Engineer: What surface does the binder cover on this RiboL-PSP-HEPN domain-containing protein from Alphaproteobacteria? These are the sequences.

Target: MPLSLVLVDELIAARCNLHGGNPGAPRRLNDGSHEGRALNRACVVMLSSSLQAFVGEVFLACSEKAFGRTLNGDERKDYIATWSRWGNPSDANIITLFRRLGVHDVFDGLSWQGQASETLKSNFDRINQVRNRIAHGAEITVDGAPYALRLGNITRWRNIANTFGERFEAHALGKFE

Starting binder: NELLEALKIFMILLAGIILFAAKKLKKEEEDDDKKDFYEVIGVSASEIGEYFKKNDFEDGLDYFLEEIEVIADAAKN

Computed backbone of the complex, before any changes:
């Protein structure tokens, strides 16, 4: 089950097309904000939603492996209902989700060149903080400090999420012999 | 001010050079994490250059300093 970034990439492309198809700075508006800020924010919300859906599907695959059988459609809905409704894909929430299956820290051992497990967790925490600020219509902050949400941050997070999406399912399934 | 306009043009040219270098380094790099970092540099350089084209030098400098934080964050995380 792959992570789909199609809608995220469409939003990034729309943000770039605002300036003729190049990554370009948005025009400064009369209120001091920048044109395109809504698109930057939409990218983060969509990325978070895509990660949530992906993690939920991996959790269900791990559940079936742990139980030694497949789940029908009603069982799948019931088993993942809380995650589908309330699960934000922070590091802490993903860890808590997989503790339901006896895995203490599902991120343990998940790393690649330049991205230790602890750094990956920190990035998921930071994405979730920004997503929560956006969802509440608040000033964007990370760890209590103002955070400049720019196309560069979104690009970095998109690419981290992509690699996570390529590796997480096999990694998580490997926790269940 | 003529000095500020000259500095603005310098920043636009520098951003273009950094963008070109970042694209070349990304293309030649085999390590996916380093490729991703060079992509961030390129995106930020493009945004800095375009911002200076559309705004006065002082606003451009403020935007540039914030973009440095974006690059530093990507290098760290």
């Amino acid at each position: 089950m792959p992570l789909s970034l199609v809608l995220v990439d469409e939003l990034i492309a729309a943000r770039c097309n605002l300036h003729g198809g190049n990554p370009g700075a948005p025009r400064r508006l009369n209120d001091g904000s920048h044109e395109g800020r809504a698109l930057n924010r939409a990218c983060v919300v969509m990325l978070s939603s895509s990660l949530q859906a992906f993690v939920g599907e991996v959790f269900l695959a791990c559940s079936e492996k742990a139980f030694g059988r497949t789940l029908n459609g009603d069982e799948r809905k019931d088993y993942i209902a809380t995650w589908s409704r309330w699960g934000n894909p922070s590091d802490a929430n993903i860890i808590t989700l997989f503790r339901r299956l006896g895995v203490h820290d599902v991120f343990d051992g998940l790393s690649w060149q330049g991205q230790a497990s602890e750094t990956l967790k920190s990035n998921f925490d930071r994405i979730n903080q920004v997503r929560n600020r956006i969802a509440h219509g608040a000033e964007i902050t990370v760890d209590g400090a103002p955070y400049a949400l720019r196309l560069g941050n979104i690009t970095r997070w998109r690419n981290i999420a992509n690699t996570f999406g390529e590796r997480f399912e096999a990694h998580a399934l490997g926790k269940f012999e | 001010n003529e000095l500020l306009e000259a500095l603005k043009i310098f920043m636009i040219l520098l951003a273009g050079i950094i963008l070109f270098a970042a694209k070349k380094l990304k293309k030649e790099e085999e390590d996916d994490d380093k490729k991703d970092f060079y992509e961030v540099i390129g995106v930020s350089a493009s945004e800095i250059g375009e911002y200076f084209k559309k705004n006065d030098f002082e606003d451009g400098l403020d935007y540039f300093l914030e973009e440095i934080e974006v690059i530093a964050d990507a290098a760290k995380n």

Analyst: Its second and third helices cover an arginine-rich surface, including the target's Asn22 to Arg28 loop and the stretch from Arg150 to Asn159. Every structure and binding effect here is computed, not measured.

Engineer: What happens with binder Val40 to Thr and Glu50 to Asp?

Analyst: This mutant is predicted to bind better and becomes the parent sequence. Both positions lie in helix 2. Thr40 keeps valine's contact with target Gly152 but loses Arg156. The shorter Asp50 still touches target Gly24 and adds a hydrogen bond to the Ala25 backbone, a plausible source of the gain.

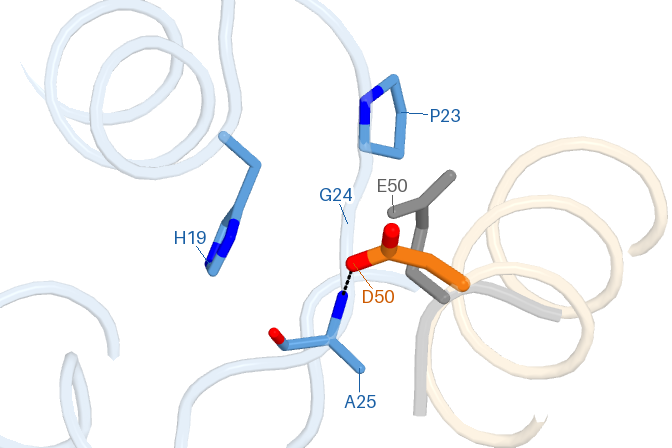
Glu50 to Asp near target Gly24 and Ala25, with the old side chain gray, the new one orange and target residues blue. These views use one predicted model apiece and draw its polar contacts as dashes; the text counts only contacts that most of the models share.

Engineer: And Asp33 to Ser with Asp73 to Glu?

Analyst: Predicted affinity falls sharply, with no reliable pose. In the parent sequence, Asp33 pairs with target Arg156, and Asp73, in helix 3, with Arg126. Serine removes a charge while glutamate keeps one, but their effects cannot be separated.

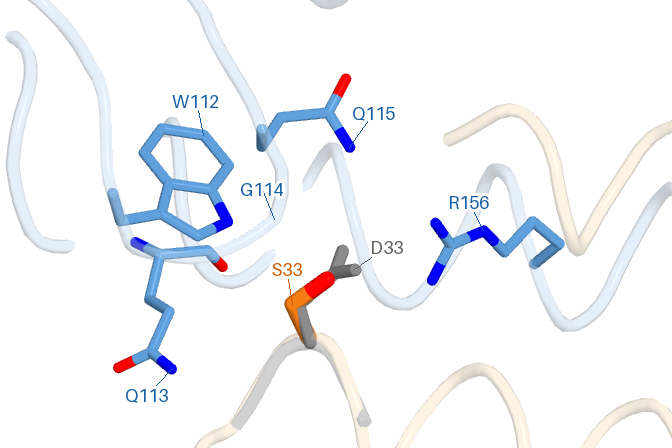
Asp33 to Ser, overlaid on the earlier pose, near target Gly114 and Arg156.

Engineer: How about Glu39 to His and Asp50 to Leu?

Analyst: The calculation strongly disfavors them and cannot place the binder confidently. Glu39 hydrogen-bonds to target Asn159, which histidine may not reproduce, and leucine's side chain cannot make Asp50's bond to the target backbone.

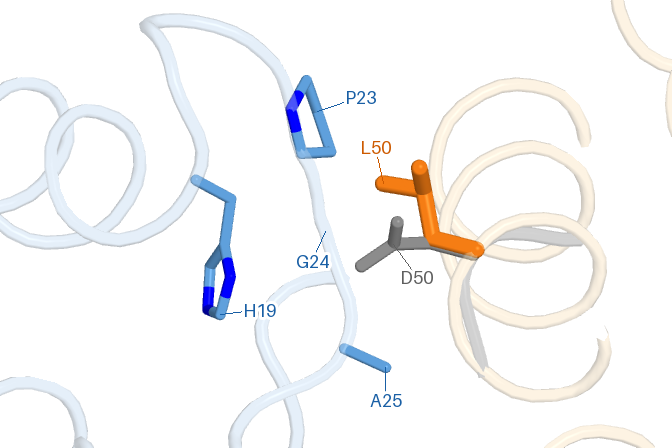
Asp50 to Leu, overlaid on the earlier pose, beside target Gly24 and Ala25.

Engineer: What about Asp32 to Lys, Asp36 to Asn, Asp73 to Glu and Asn77 to Tyr?

Analyst: Predicted affinity rises, and all four carry forward. Lys32 turns a position without steady contact into a salt bridge with target Glu166. Asn36 adds hydrogen bonds to target Asn159 and the Arg156 backbone. The longer Glu73 pairs with both Arg126 and Arg156 on the target, while binder Asp33 loses its Arg156 bridge. Terminal Tyr77 adds packing against target Ser122 and Arg126. No single change can take the credit.

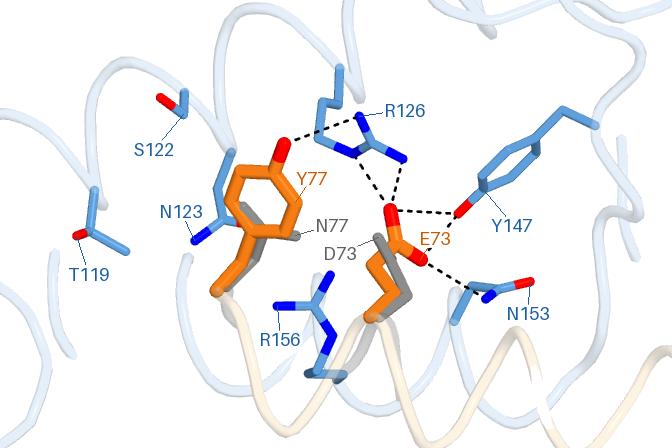
Asn77 to Tyr and Asp73 to Glu among target Ser122, Arg126 and Arg156.

Engineer: Suppose we take Thr40 to Val and Asn55 to Ala?

Analyst: That mutant is predicted to bind much worse, and its placement is uncertain. Thr40 rests on target Gly152, as the original valine does, and Asn55, in a loop, only grazes target Arg28. These contacts don't explain the drop.

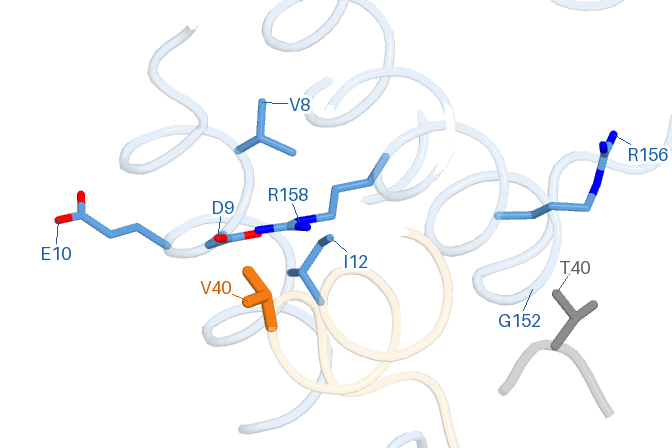
Thr40 to Val, overlaid on the earlier pose, near target Gly152 and Arg156.

Engineer: What of Asp33 to Asn, Glu47 to Phe, Asn55 to Trp and Asp59 to Met?

Analyst: The set is heavily disfavored by the calculation, and the binder docks differently. Glu47's salt bridge to target Arg15 disappears, and Phe47 settles against target Phe59, Phe67 and Tyr79, with Trp55 at the fringe. Asn33 and Met59 have no steady partners. Losing three acids may weaken the attraction to the original, basic site.

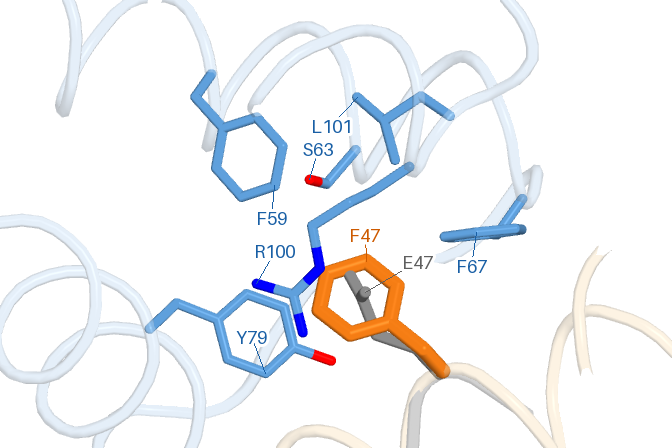
Glu47 to Phe near target Phe59, Phe67 and Tyr79, with the old binder overlaid on the new pose.

Engineer: And Asp31 to Ser with Thr40 to Tyr?

Analyst: Predicted affinity drops steeply, and no dependable pose emerges. Asp31 sits in a loop against target Gln113. Thr40 lies against target Gly152, where a large ring may not fit.

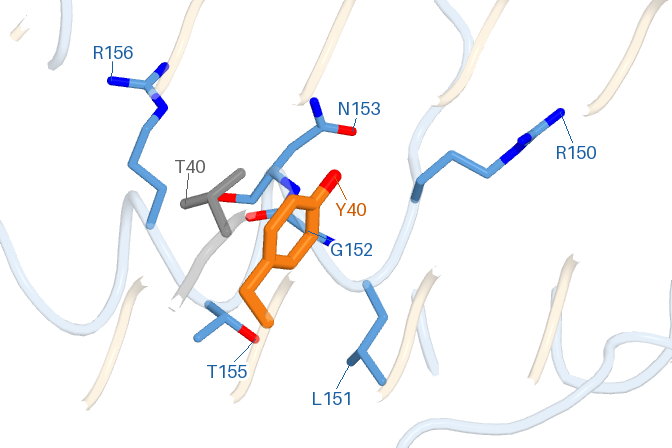
Thr40 to Tyr, overlaid on the earlier pose, by target Gly152 and Arg156.

Engineer: How do Ser46 to Tyr and Glu66 to Gln fare?

Analyst: The calculation favors this mutant, which becomes the parent sequence. Tyr46 gives up serine's hydrogen bond to the target's Pro23 backbone, but bonds to Asn22 and lies across Asn22, Pro23 and Gly24. Gln66 replaces a salt bridge to target Arg150 with a hydrogen bond. The ring's broader coverage may be what helps.

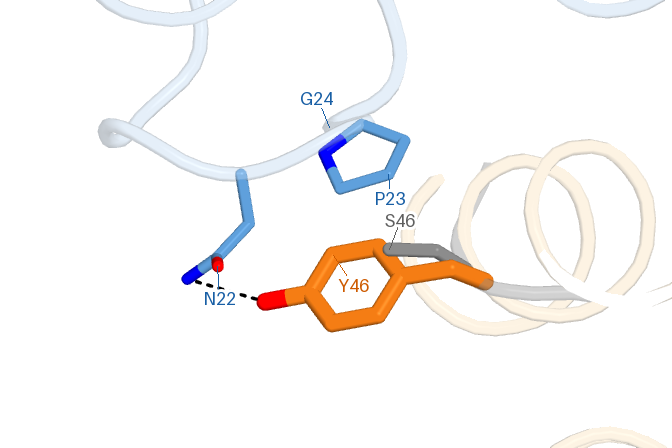
Ser46 to Tyr against target Asn22, Pro23 and Gly24.

Engineer: What about Lys54 to Tyr and Tyr77 to Ser?

Analyst: Together they are predicted to bind far worse. Tyr54 touches target Arg27 but loses lysine's hydrogen bonds to the His19 and Ala25 backbone. Ser77 bonds to target Arg156 but gives up the ring's packing. Binder Asn55 also loses its newly formed backbone bonds to target Pro26 and Arg28.

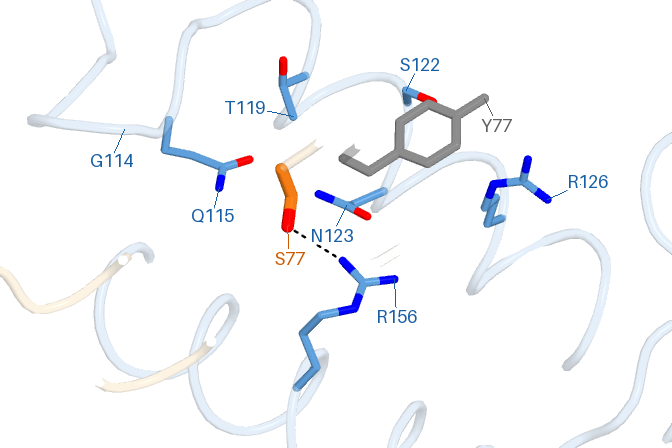
Tyr77 to Ser near target Ser122, Arg126 and Arg156.

Engineer: And Tyr46 to Ser with Tyr77 to Asn?

Analyst: Predicted affinity falls a long way. Ser46 regains its bond to target Pro23 but leaves Asn22 and Gly24, while Asn77 merely brushes the target. This suggests that at least one of the rings matters.

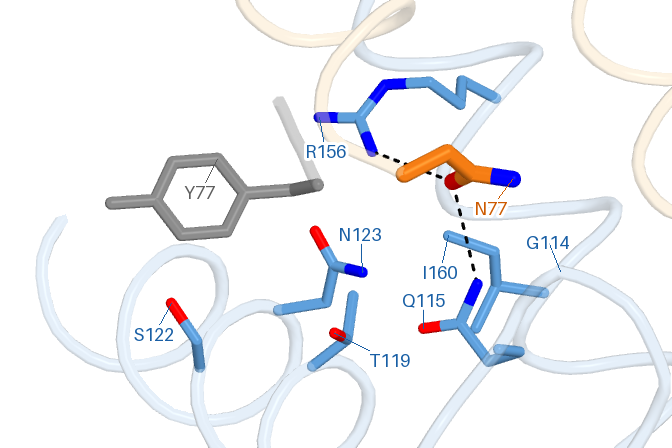
Tyr77 to Asn near target Gln115, Ser122 and Asn123.

Engineer: What if Tyr46 to Ser and Tyr77 to Asn come with Lys54 to Asn and Ala72 to Lys?

Analyst: This mutant is also strongly disfavored by the calculation. Both rings are gone, with Asn77 keeping only a backbone bond to target Asn123. Asn54 loses lysine's hold on the target backbone, and position 72 makes no lasting contact with either side chain.

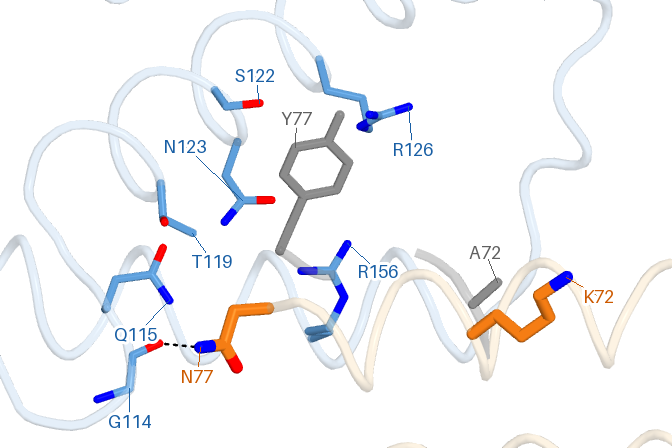
Tyr77 to Asn and Ala72 to Lys, shown with target Asn123 and Arg126.

Engineer: How about Tyr51 to Phe, Asp59 to Met, Tyr63 to Phe and Glu67 to Tyr?

Analyst: Predicted affinity plunges, leaving no trustworthy pose. In the parent sequence, Tyr51 hydrogen-bonds to target His34, Tyr63 lies against His34 and Arg150, and Asp59 and Glu67 pair with target Arg28 and Arg150. Stripping both hydroxyls and both charges probably removes too much polar pairing.

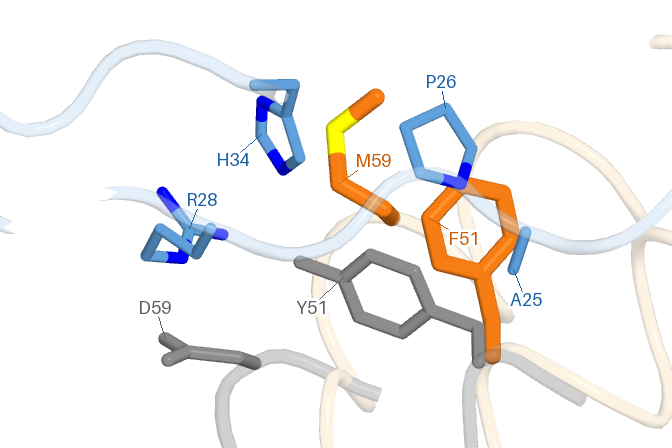
Tyr51 to Phe and Asp59 to Met near target Pro26, Arg28 and His34.

Engineer: What do Glu47 to Lys and Lys54 to Tyr do?

Analyst: The mutant is predicted to bind much worse, without a settled pose. Lys47 would put a positive charge where glutamate pairs with target Arg15, and Tyr54 again removes the amine that bonds to the target backbone.

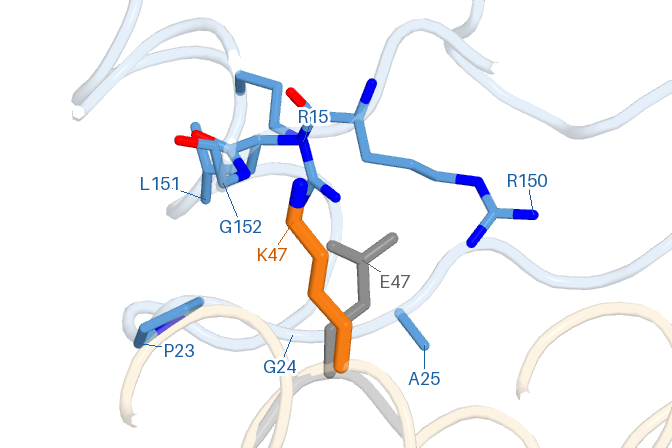
Glu47 to Lys, overlaid on the earlier pose, near target Arg15 and Pro23.

Engineer: And Asp33 to Glu with Asp50 to Asn?

Analyst: The calculation disfavors the pair by a wide margin. Glu33 keeps aspartate's contacts with target Gly114 and Gln115 and adds Trp112. Asn50, however, loses the bond to target Ala25 and hardly meets the loop, while binder Tyr46 loses its bond to Asn22. A looser grip on that loop is a likely cause.

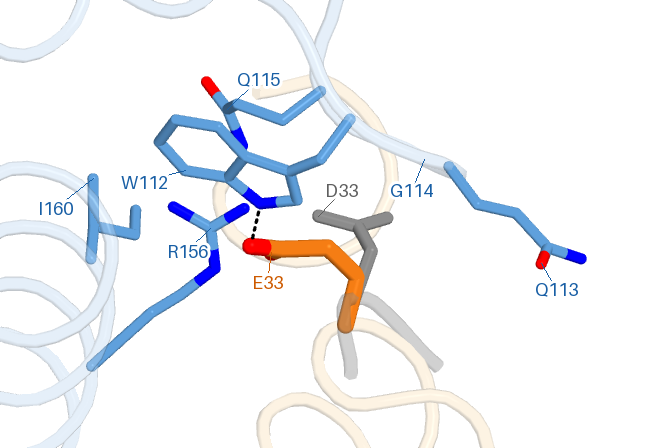
Asp33 to Glu beside target Trp112, Gly114 and Gln115.

Engineer: What about Asn36 to Phe and Val70 to Ile?

Analyst: Predicted affinity is far lower, and the pose is unresolved. Phenylalanine cannot make Asn36's hydrogen bonds to target Arg156 and Asn159. Val70 nestles against target Arg150, Gly152 and Asn153, where extra bulk may crowd.

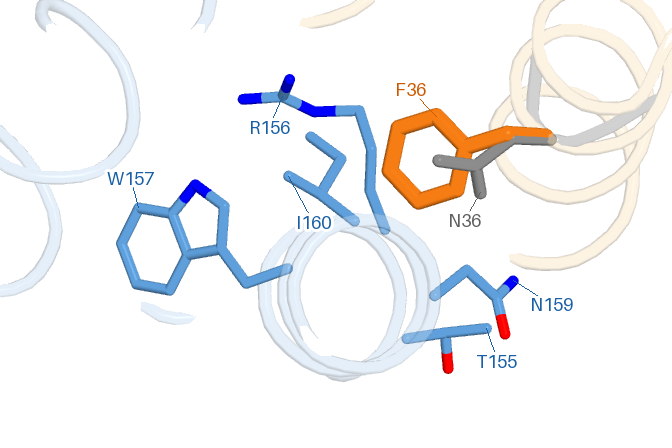
Asn36 to Phe, overlaid on the earlier pose, near target Arg156 and Asn159.

Engineer: And Tyr63 to Phe with Gln66 to Glu?

Analyst: This mutant is predicted to bind worse. Glu66 restores the salt bridge to target Arg150, but Phe63 loses contact with target His34 and the backbone bond with Arg150. Binder Asn55 also releases the target loop. The regained bridge apparently does not compensate.

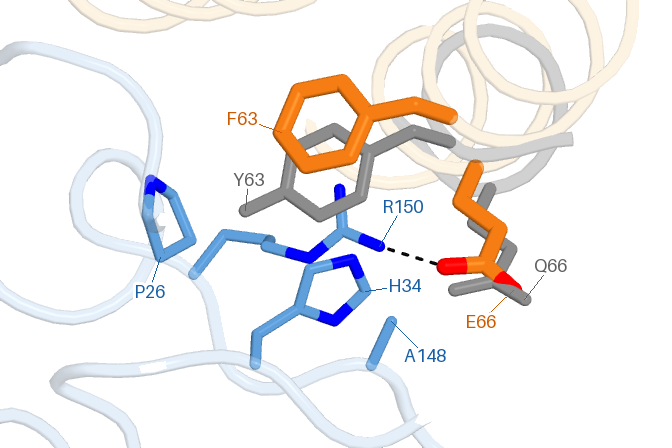
Tyr63 to Phe and Gln66 to Glu around target His34 and Arg150.

Engineer: What happens with Asn36 to Ser, Tyr46 to Asp, Asn55 to Ile and Val70 to His?

Analyst: They are strongly disfavored by the calculation, with no convincing pose. Ser36 may fall short of target Asn159, Asp46 lacks the ring covering Pro23, Ile55 has no amide for the loop backbone, and His70 may crowd target Gly152. Any of these could contribute.

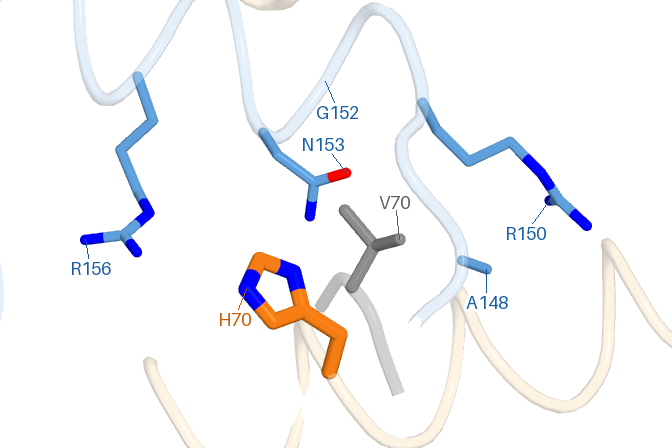
Val70 to His, overlaid on the earlier pose, by target Arg150, Gly152 and Asn153.

Engineer: Which design comes out best overall?

Analyst: The mutant that introduces Tyr46 and Gln66, while keeping Lys32, Asn36, Thr40, Asp50, Glu73 and Tyr77. It is predicted to bind far better than the start, with a confidently modelled interface.

Final binder: NELLEALKIFMILLAGIILFAAKKLKKEEEDKDKKNFYETIGVSAYEIGDYFKKNDFEDGLDYFLQEIEVIAEAAKY

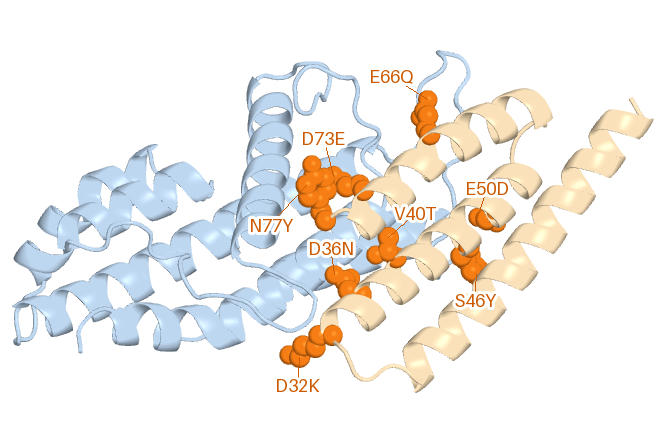
The final complex, with the target pale blue, the binder pale orange and side chains that differ from the start as orange spheres.

Engineer: So what does this target want from a binder?

Analyst: The predictions favor acids facing its arginines: binder Glu47 at Arg15, Asp59 at Arg28, Glu67 at Arg150, and Glu73 at Arg126 and Arg156. Neutral Gln66 is acceptable, and Lys32 complements target Glu166. They favor hydrogen bonds from binder Asp50, Lys54 and Asn55 to the target's backbone in and beside its loop, and from Asn36 and Glu39 to target Asn159. Tyrosines at binder positions 46, 51, 63 and 77 supply packing, while compact Thr40 and Val70 suit target Gly152.

They disfavor mutants that add bulk beside that glycine, shrink the tyrosines, reverse the charge at 47, or replace polar partners with hydrophobic side chains. Because the changes come in groups, each single-position preference remains an inference.